# Side-chain substitutions in a minibinder against a polyketide cyclase/dehydrase family protein

The target was a polyketide cyclase/dehydrase and lipid transport protein from the Bacteroidota/Chlorobiota group: MKKIETQVVIESDISTVWNLLTDFEKHPDWNPFITSIQGEKAAGKFLSVSIKPPEGKGMTFKPVVLKFEPNKEFRWKGKLGIQGIFDGEHYFILEEVDNNQTKFIHGEKFSGILVYLMGNVLEKTKIGFELMNEALKKQSESLKTASVT

The starting design was a 67-residue minibinder: QILKEIEETIRRITSLIILLRDFLQMVARGETGLSDEEIKMTIDMFVYNIESNYEELVELIKELAEQ

The predicted pose of the binder on its target:
Amino acid sequence: MKKIETQVVIESDISTVWNLLTDFEKHPDWNPFITSIQGEKAAGKFLSVSIKPPEGKGMTFKPVVLKFEPNKEFRWKGKLGIQGIFDGEHYFILEEVDNNQTKFIHGEKFSGILVYLMGNVLEKTKIGFELMNEALKKQSESLKTASVT
Amino acid sequence: QILKEIEETIRRITSLIILLRDFLQMVARGETGLSDEEIKMTIDMFVYNIESNYEELVELIKELAEQ
């Protein structure tokens, strides 16, 4: 099993960050990593998620939602092939750090034989997570600034 | 060091091709239990990783040629 976990502190309240993260129709407008996301926002329901890591080709997955807890956690799991080939458990966790500060944790747990054959793909994926984190930060903070003025 | 990385990358590509072949043989025998869409996504993931490792191999060969 291998794990990627990244984080960023966003200078915005938790509900603003959550609403941007979960407004699937707007993801193509701001998210450099998740280029499309669709589906029902409830445990046990399937999503259609398209990603494009830096310097990589895009791919589409059909994961199942494991958790959708408003202002707390959004988590899904994708499986490819038969058991033991590939499982990816992708998660977003929000934690209130202070008034108007949100810690955004973005990670994935990987298992299966394919994980050990990926080479540089894991590092490219981590960079993709970091790019998304910064884009979410910028977008969230932009909305807060506009709201105040 | 580059030569070791080249060898390891070739081994990953070889392993990916073997795993893809084995998966396709299971598909042909009707032994996967997967939908057509699930089969396609699995093939796409194998191909994506083969291509990524091939690009890595090309870069390593270029680096070796520059030494």

The site was largely hydrophobic. On the target, a helical stretch supplied Ile113, Leu114, Leu117, Met118 and Val121, strands contributed Met59, Phe61, Leu80 and Phe86, and loops added Gly81, Ile82 and Ile85. Lys62 and Asn120 offered polar groups. The binder faced this surface with two helices and their connecting loop.

Every structure and binding outcome here was predicted computationally, and none was measured. Each design was compared with its parent, the best sequence up to that point. Substitutions always refer to the binder.

## Glu37Thr, Asn53Asp and Glu56Ser

These changes were all in the second helix. Glu37 had formed a salt bridge with target Lys62, while Asn53 and Glu56 had hydrogen-bonded to the backbone of target Leu117 and Asn120, respectively.

Predicted binding was much weaker, and the starting design remained the parent. No reliable bound arrangement emerged. Threonine lacks the charge for a salt bridge, aspartate lacks an amide donor and serine is short, so several polar anchors may have gone at once.

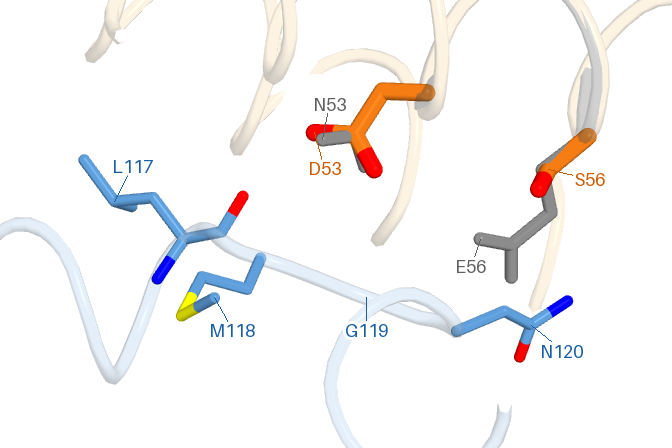
Asn53Asp and Glu56Ser overlaid on the parent's pose near target Leu117 and Asn120, with old side chains in gray, new ones in orange and target residues in blue. Only one of the repeated predictions is pictured each time, with dashes for its possible hydrogen bonds; a bond that most other predictions lack is treated as absent in the text.

## Leu19Ile and Met45Phe

Leu19, in the first helix, had touched target Ile113. Met45, in the second, had sat among target Met59, Phe61, Leu80, Phe86 and Leu114.

Predicted affinity increased, and this design became the parent. Phe45 kept the methionine's partners, Ile19 made only glancing contacts, and binder Ser52 gained a hydrogen bond to target Lys124. A rigid aromatic ring plausibly filled the hydrophobic hollow better, although Met45Phe was not tested alone.

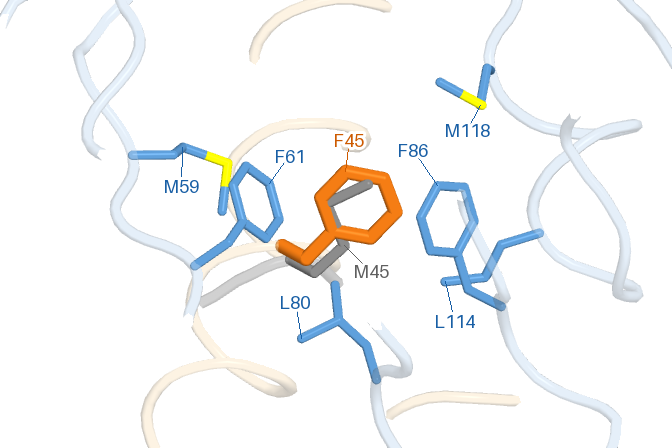
Met45Phe among target Met59, Phe61, Leu80, Phe86, Leu114 and Met118.

## Leu34Glu, Glu37Leu and Asn53Arg

Leu34, in the connecting loop, had rested on target Gly81. Glu37 had paired with target Lys62, and Asn53 with the backbone of target Leu117.

The modelled affinity fell sharply, so the parent stayed. The binder could not be placed with confidence. Adding charge at a nonpolar contact, removing a salt bridge and crowding a backbone contact with arginine could each have contributed.

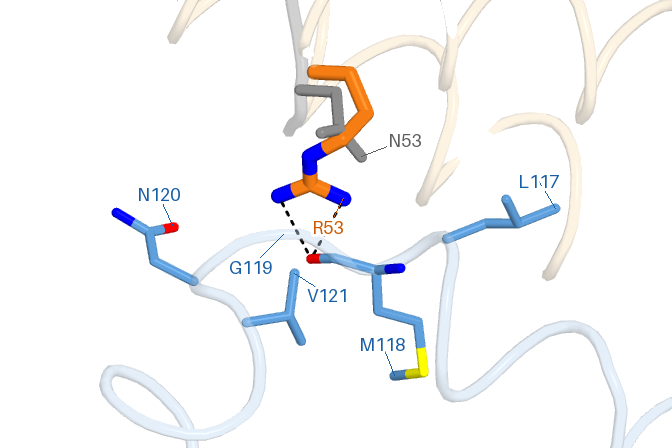
Asn53Arg beside target residues Leu117 through Val121.

## Glu8Gly, Phe23Ile and Glu66Ala

Neither glutamate had made a lasting contact with the target. Phe23, in the first helix, had grazed target Gly81.

Predicted binding was essentially unchanged, and the substitutions were not kept. Ile23 and binder Leu34 now met target Ile82, while binder Met26 left it and Thr42 lost its hold on target Gly81. The gains and losses may have cancelled.

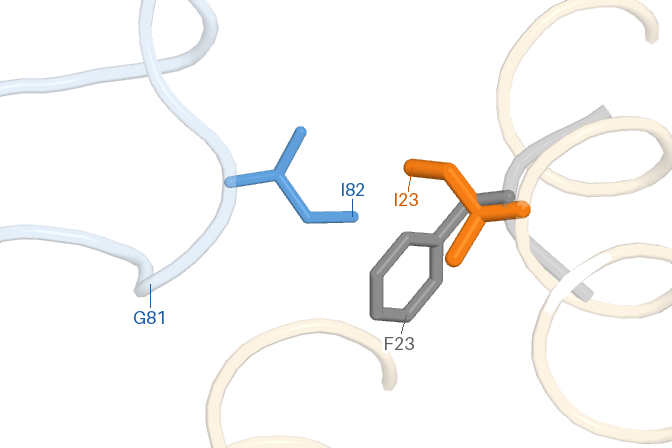
Phe23Ile next to target Gly81 and Ile82.

## Thr42Val and Ser52Asn

In the second helix, Thr42 had lain against target Gly81 and hydrogen-bonded to its backbone. Ser52 had bonded to target Lys124.

This design was predicted to bind far more weakly and was dropped. Val42 touched target Leu80 instead, and Asn52 bonded to target Asn120 and Lys124 while touching Val121. Binder Met41 and Phe46 lost target Lys62 and Ile85, respectively. Valine lacks threonine's hydroxyl, but that bond had already disappeared without cost in the previous design, so the wider shift in packing may have mattered more.

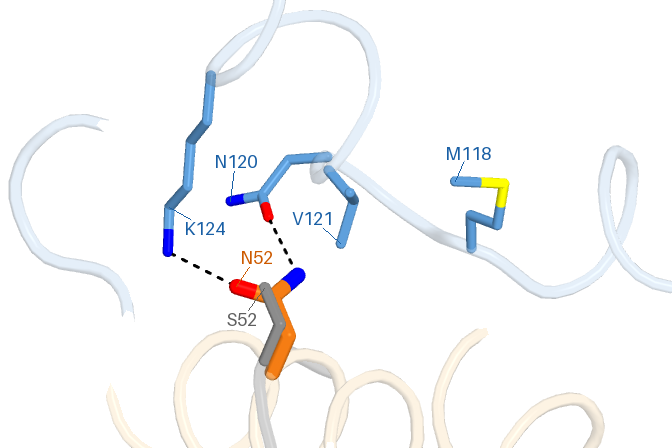
Ser52Asn near target Met118, Asn120, Val121 and Lys124.

## Ser15Ala, Ile43Val and Asn49Leu

Ser15, in the first helix, had touched target Leu117. In the second, Ile43 had no lasting partner and Asn49 had lain against target Met118.

A large increase in predicted affinity made this the new parent. Leu49 reached target Leu114 and Val121 as well as Met118, and Ala15 stayed on Leu117. Binder Phe23 settled onto target Gly81 and Thr32 onto Ile82, while Ser52 lost its bond to Lys124. The likeliest explanation was that leucine replaced a polar amide in hydrophobic surroundings, though the substitutions were not separated.

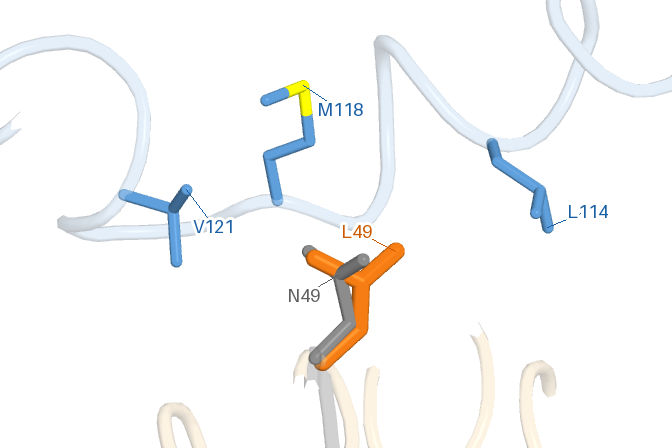
Asn49Leu against target Leu114, Met118 and Val121.

## Ile18Arg, Phe23Ile and Leu64Tyr

Ile18 and Leu64 had no persistent target partners, and Phe23 had rested on target Gly81.

Predicted affinity held level, leaving the parent in place. Arg18 and Tyr64 stayed out of the interface, which probably explained the tolerance for such different chemistry. Ile23 and Leu34 took over target Ile82 from binder Met26 and Thr32, and Thr42 again lost its backbone hydrogen bond.

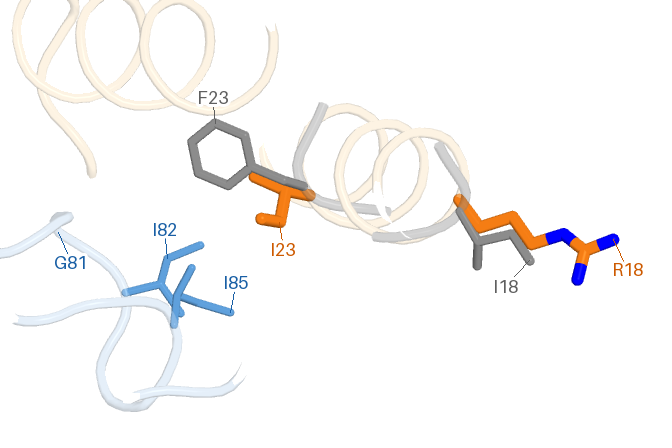
Phe23Ile and Ile18Arg with target Gly81, Ile82 and Ile85.

## Arg11Gly, Phe23Ile and Asp36Pro

Of these residues, only Phe23 had consistently touched the target, at Gly81.

There was no real change in predicted binding, and the parent was retained. The same exchange occurred around target Ile82, while binder Ile19 lost target Ile113 and Glu51 met target Lys57. Gly11 and Pro36 made no steady contacts. Both residue types can disrupt helices, but proline may have been tolerated because it sat near the start of one.

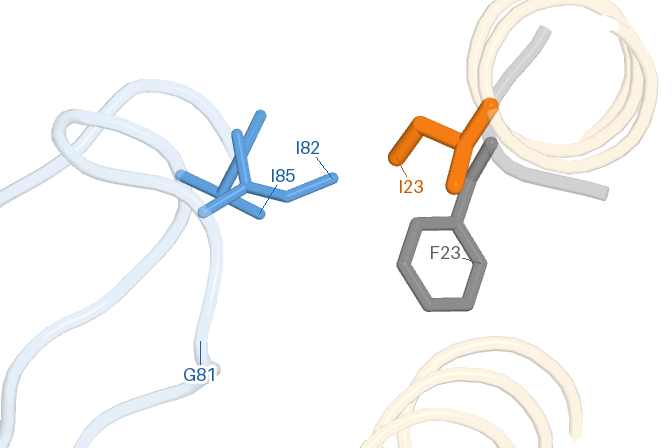
Phe23Ile near target Gly81, Ile82 and Ile85.

## Lys4Arg, Glu55Lys and Ala65Glu

Lys4 and Ala65 had been outside the interface. Binder Glu55 had been close to a like charge, the target's own Glu55.

Predicted binding stayed about the same, so nothing was carried forward. Lys55 only brushed the target glutamate, and the other new residues found no partners. The apparent repulsion had probably cost little, as is common for charges exposed to water.

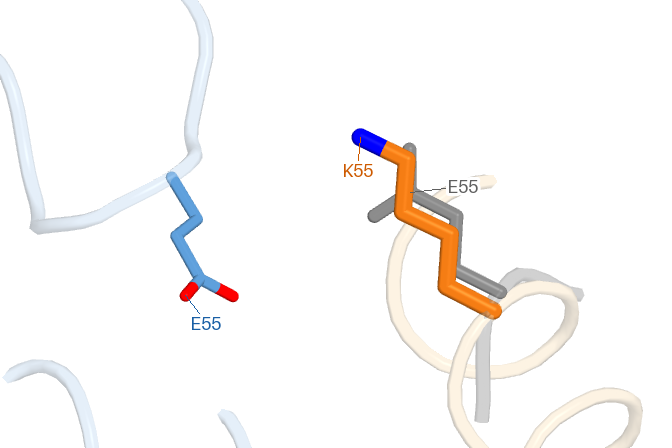
Binder Glu55Lys opposite target Glu55.

## Ile19Val, Glu37His and Asn53Gly

Ile19 had contacted target Ile113, Glu37 had formed the salt bridge with target Lys62, and Asn53 had bonded to the backbone of target Leu117.

Predicted affinity decreased, and the design was set aside. Val19 kept its partner, His37 touched Lys62 without a salt bridge, and Gly53 made no lasting contact. New contacts from binder Thr42 to target Leu80 and from Ser52 to Asn120 did not compensate. The lost polar interactions were the likely cause, perhaps along with glycine's poor helix propensity.

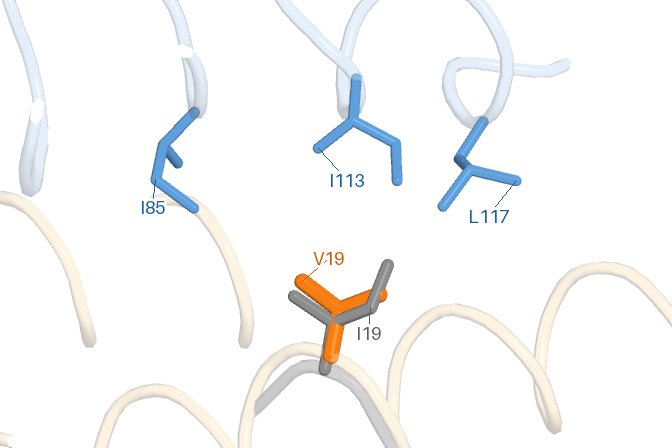
Ile19Val near target Ile85, Ile113 and Leu117.

## Met41Ile and Leu49Arg

Met41, in the second helix, had lain across target Phe61 and Lys62. Leu49 had nestled among target Leu114, Met118 and Val121.

Binding was predicted to be much weaker, and the parent stood. There was no dependable model of the complex to inspect. Burying arginine's charge in a hydrophobic patch would be costly, and the shorter, branched isoleucine may have added to the loss.

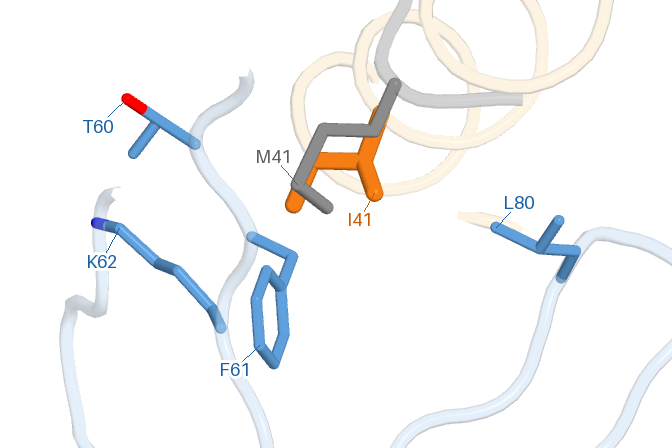
Met41Ile beside target Thr60, Phe61, Lys62 and Leu80.

## Thr9Ala and Phe23Ile

Thr9, in the first helix, had no steady partner, while Phe23 had contacted target Gly81.

The pair left predicted affinity about where it was and was not adopted. Ala9 remained off the target, and Ile23 and Leu34 again replaced Met26 and Thr32 at target Ile82. With so little else substituted, this was the clearest sign that the target loop accepted either hydrophobic arrangement.

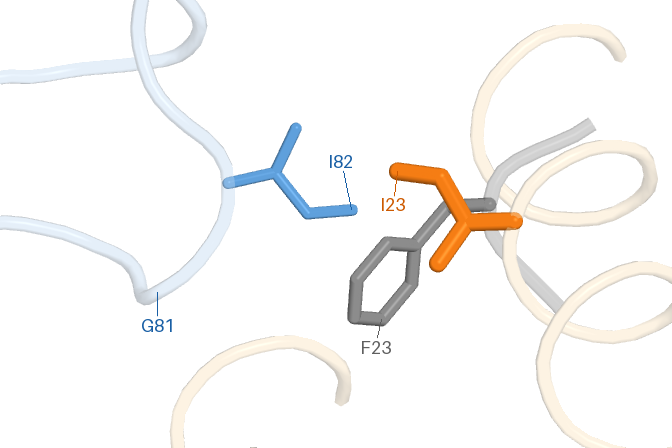
Phe23Ile alongside target Gly81 and Ile82.

## Tyr48Asp, Leu49Val and Glu55Arg

Tyr48, in the second helix, had spanned target Met59 and Val121. Leu49 had touched target Leu114, Met118 and Val121, and binder Glu55 had been near target Glu55.

Predicted affinity dropped steeply, and the design was discarded. Asp48 merely grazed target Lys57, Val49 retained only Met118, and Arg55 approached the like charge of target Lys124. Because lysine had been tolerated at position 55, the lost hydrophobic coverage at 48 and 49 seemed the better explanation.

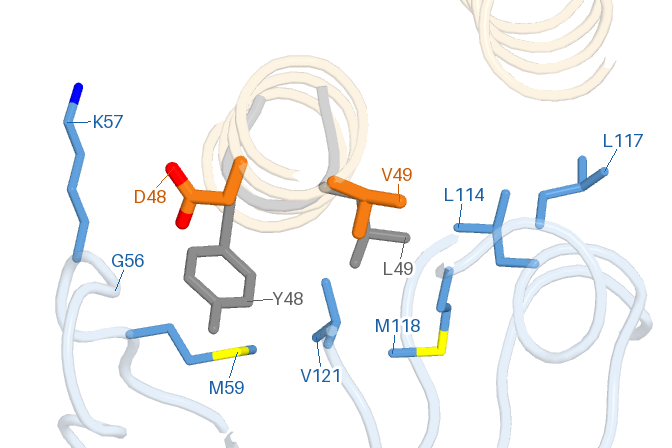
Tyr48Asp and Leu49Val near target Lys57, Met59, Leu114, Met118 and Val121.

## Met41Leu, Ser52Leu and Glu55Gln

Met41 had covered target Phe61 and Lys62, Ser52 had skimmed target Val121, and binder Glu55 had faced target Glu55.

The result was far weaker predicted binding, with no change of parent. Leu41 kept Lys62 but lost Phe61, and Gln55 made only faint contacts. Leu52 pressed against Val121, which binder Tyr48 no longer reached. Leucine may have lacked methionine's reach at 41 and displaced a useful contact at 52.

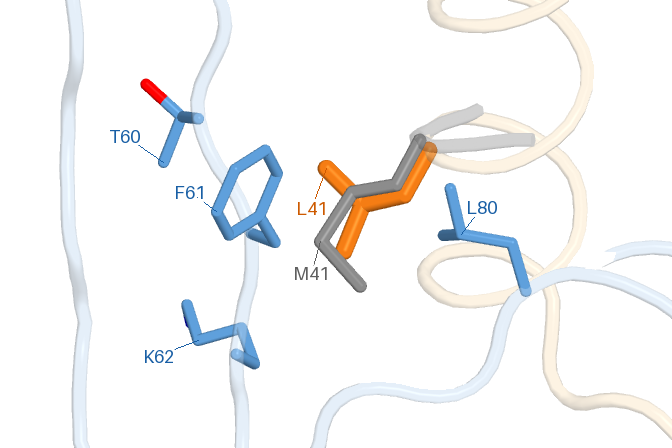
Met41Leu near target Thr60, Phe61, Lys62 and Leu80.

## Phe46Asn, Leu49Phe and Glu56Asp

Phe46, in the second helix, had leaned on target Ile85 and Leu114. Leu49 had occupied the patch around target Met118, and Glu56 had bonded to the backbone of target Asn120.

Predicted binding weakened greatly, so these substitutions were left behind. Asp56 kept the backbone bond and added a bond to the Asn120 side chain, and Phe49 extended to target Phe86. However, Asn46 scarcely reached Leu114, and binder Phe45 lost that residue. Removing the ring at 46 probably hurt, and the bulkier Phe49 may have disturbed its neighbors.

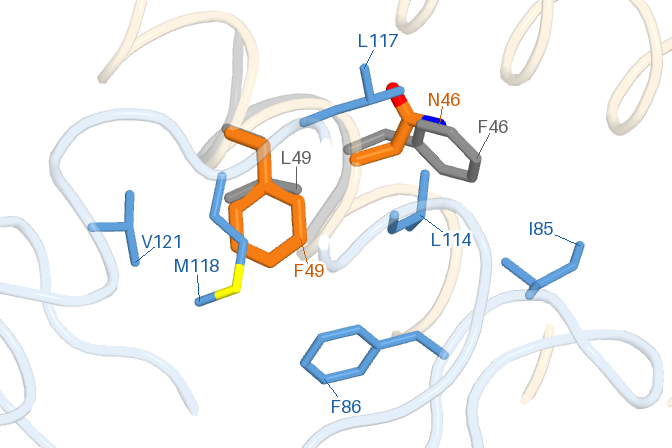
Leu49Phe and Phe46Asn around target Ile85, Phe86, Leu114, Met118 and Val121.

## Phe23Tyr, Met41Thr and Phe45Tyr

Phe23 had touched target Gly81, and Met41 target Phe61 and Lys62. Phe45 had sat among target Met59, Leu80, Phe86 and Leu114.

A large decrease in predicted affinity ruled this design out. Tyr23 stayed on Gly81, but Thr41 traded its packing for a hydrogen bond to the backbone of target Thr60. Tyr45 lost Leu114, and binder Tyr48 lost Met59. A hydroxyl in the hydrophobic hollow and a shorter side chain at 41 were both plausible causes.

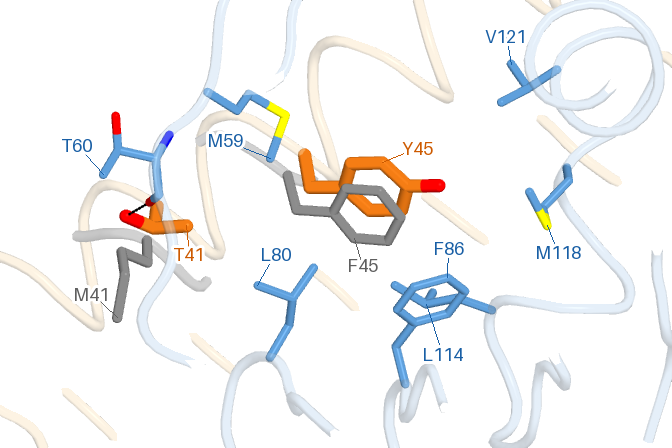
Phe45Tyr and Met41Thr near target Met59, Thr60, Leu80, Phe86 and Leu114.

## Ala15Ser, Ile19Leu and Phe23Ile

In the first helix, Ala15, Ile19 and Phe23 had touched target Leu117, Ile113 and Gly81, respectively. The substitutions at 15 and 19 restored the starting residues.

Predicted binding was comparable to that of the parent, which was kept. Ser15 still met Leu117, Leu19 lightly touched target Ile113 and Leu114, and Ile23 moved to Ile82. Since Phe23Ile had repeatedly appeared neutral, this suggested that the earlier gains came mainly from Phe45 and Leu49.

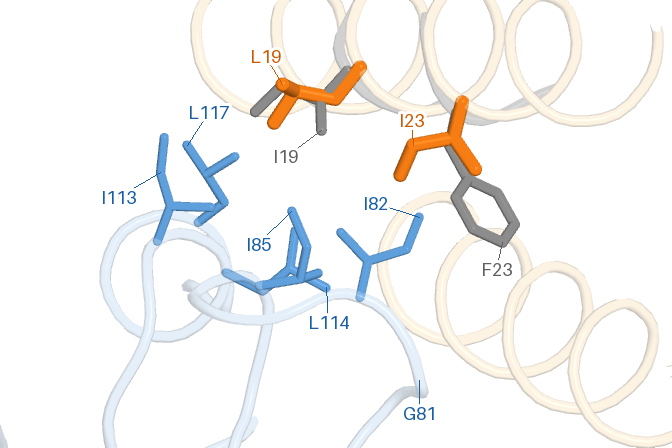
Ile19Leu and Phe23Ile with target Gly81, Ile82, Ile113 and Leu114.

## Ala15Gln, Leu34Ala and Phe46Arg

Ala15 had rested on target Leu117, Leu34 on target Gly81, and Phe46 on target Ile85 and Leu114.

The computed affinity was much lower, and the design was not taken further. Gln15 kept its partner and Ala34 shifted to target Ile82. Arg46 made only slight contacts with target Gly81, Gln83, Ile85 and Leu114. As with asparagine, a polar residue at 46 seemed a poor replacement for the ring, though trimming Leu34 may also have mattered.

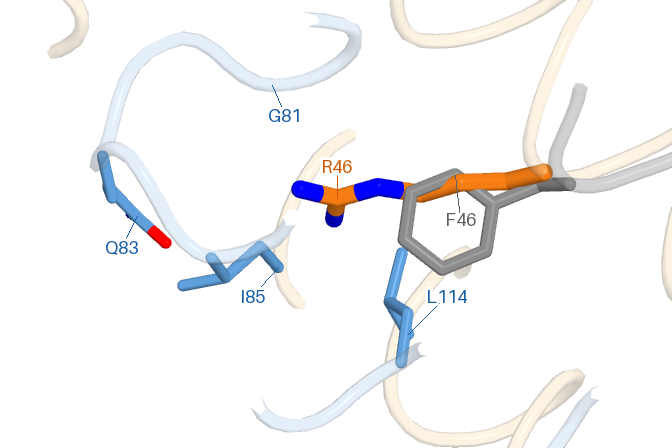
Phe46Arg near target Gly81, Gln83, Ile85 and Leu114.

## Leu34Met, Leu49Ile and Glu56Ala

Leu34 had touched target Gly81, and Leu49 target Leu114, Met118 and Val121. Glu56 had bonded to the backbone of target Asn120.

Predicted binding was weaker, and the parent was again retained. Met34 preserved its contact, but Ile49 no longer reached Val121. Ala56 lost the backbone bond, although binder Ser52 gained a bond to Asn120. Isoleucine's different branching, the missing glutamate or both could have explained the decrease.

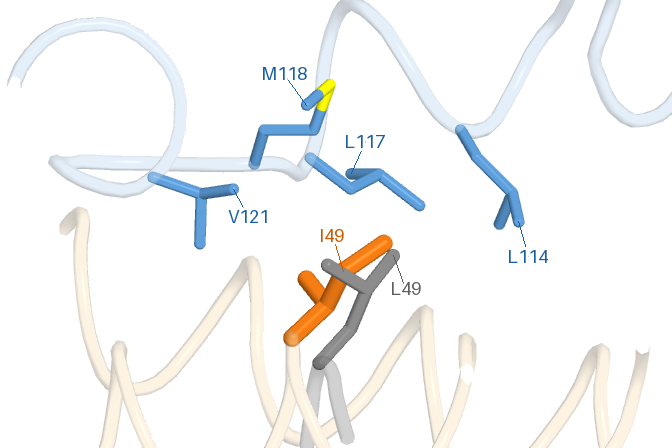
Leu49Ile among target Leu114, Leu117, Met118 and Val121.

## What the predictions favor

The best design carried Ser15Ala, Leu19Ile, Ile43Val, Met45Phe and Asn49Leu. It had a confidently modelled interface and much stronger predicted binding than the start.

Its sequence was: QILKEIEETIRRITALIIILRDFLQMVARGETGLSDEEIKMTVDFFVYLIESNYEELVELIKELAEQ

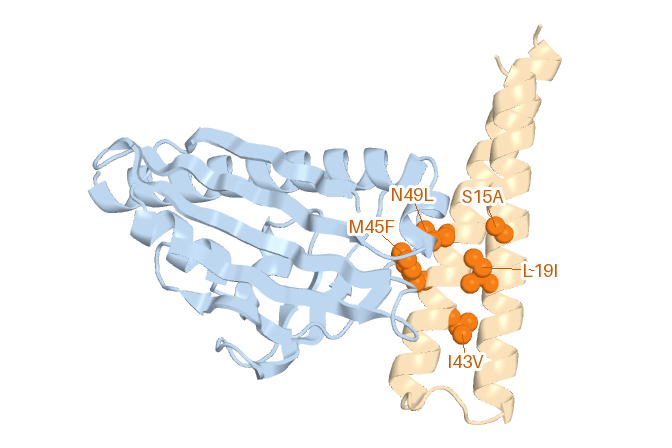
The final complex, with the target in pale blue, the binder in pale orange and side chains that differ from the start as orange spheres.

The predictions favored a hydrophobic face on the binder's second helix. That meant phenylalanine at 45 in the hollow lined by target Met59, Leu80, Phe86 and Leu114, and leucine at 49 against target Leu114, Met118 and Val121. Around them were aromatic rings at 46 and 48 and a long, flexible methionine at 41.

At the margins, the preferred designs kept Glu37 for target Lys62, and Thr42, Asn53 and Glu56 for the target backbone. The first helix was more forgiving, accepting alanine or serine at 15 and more than one hydrophobic residue at 19 and 23. Changes away from the interface, or a charge reversal at binder position 55, offered no predicted gain.

These preferences were inferred from combined substitutions. Taken together, the predictions argued against charged or polar groups at 45, 46, 48 and 49, shorter side chains at 41, a different shape at 49, extra bulk at 52, and removing several polar anchors at once.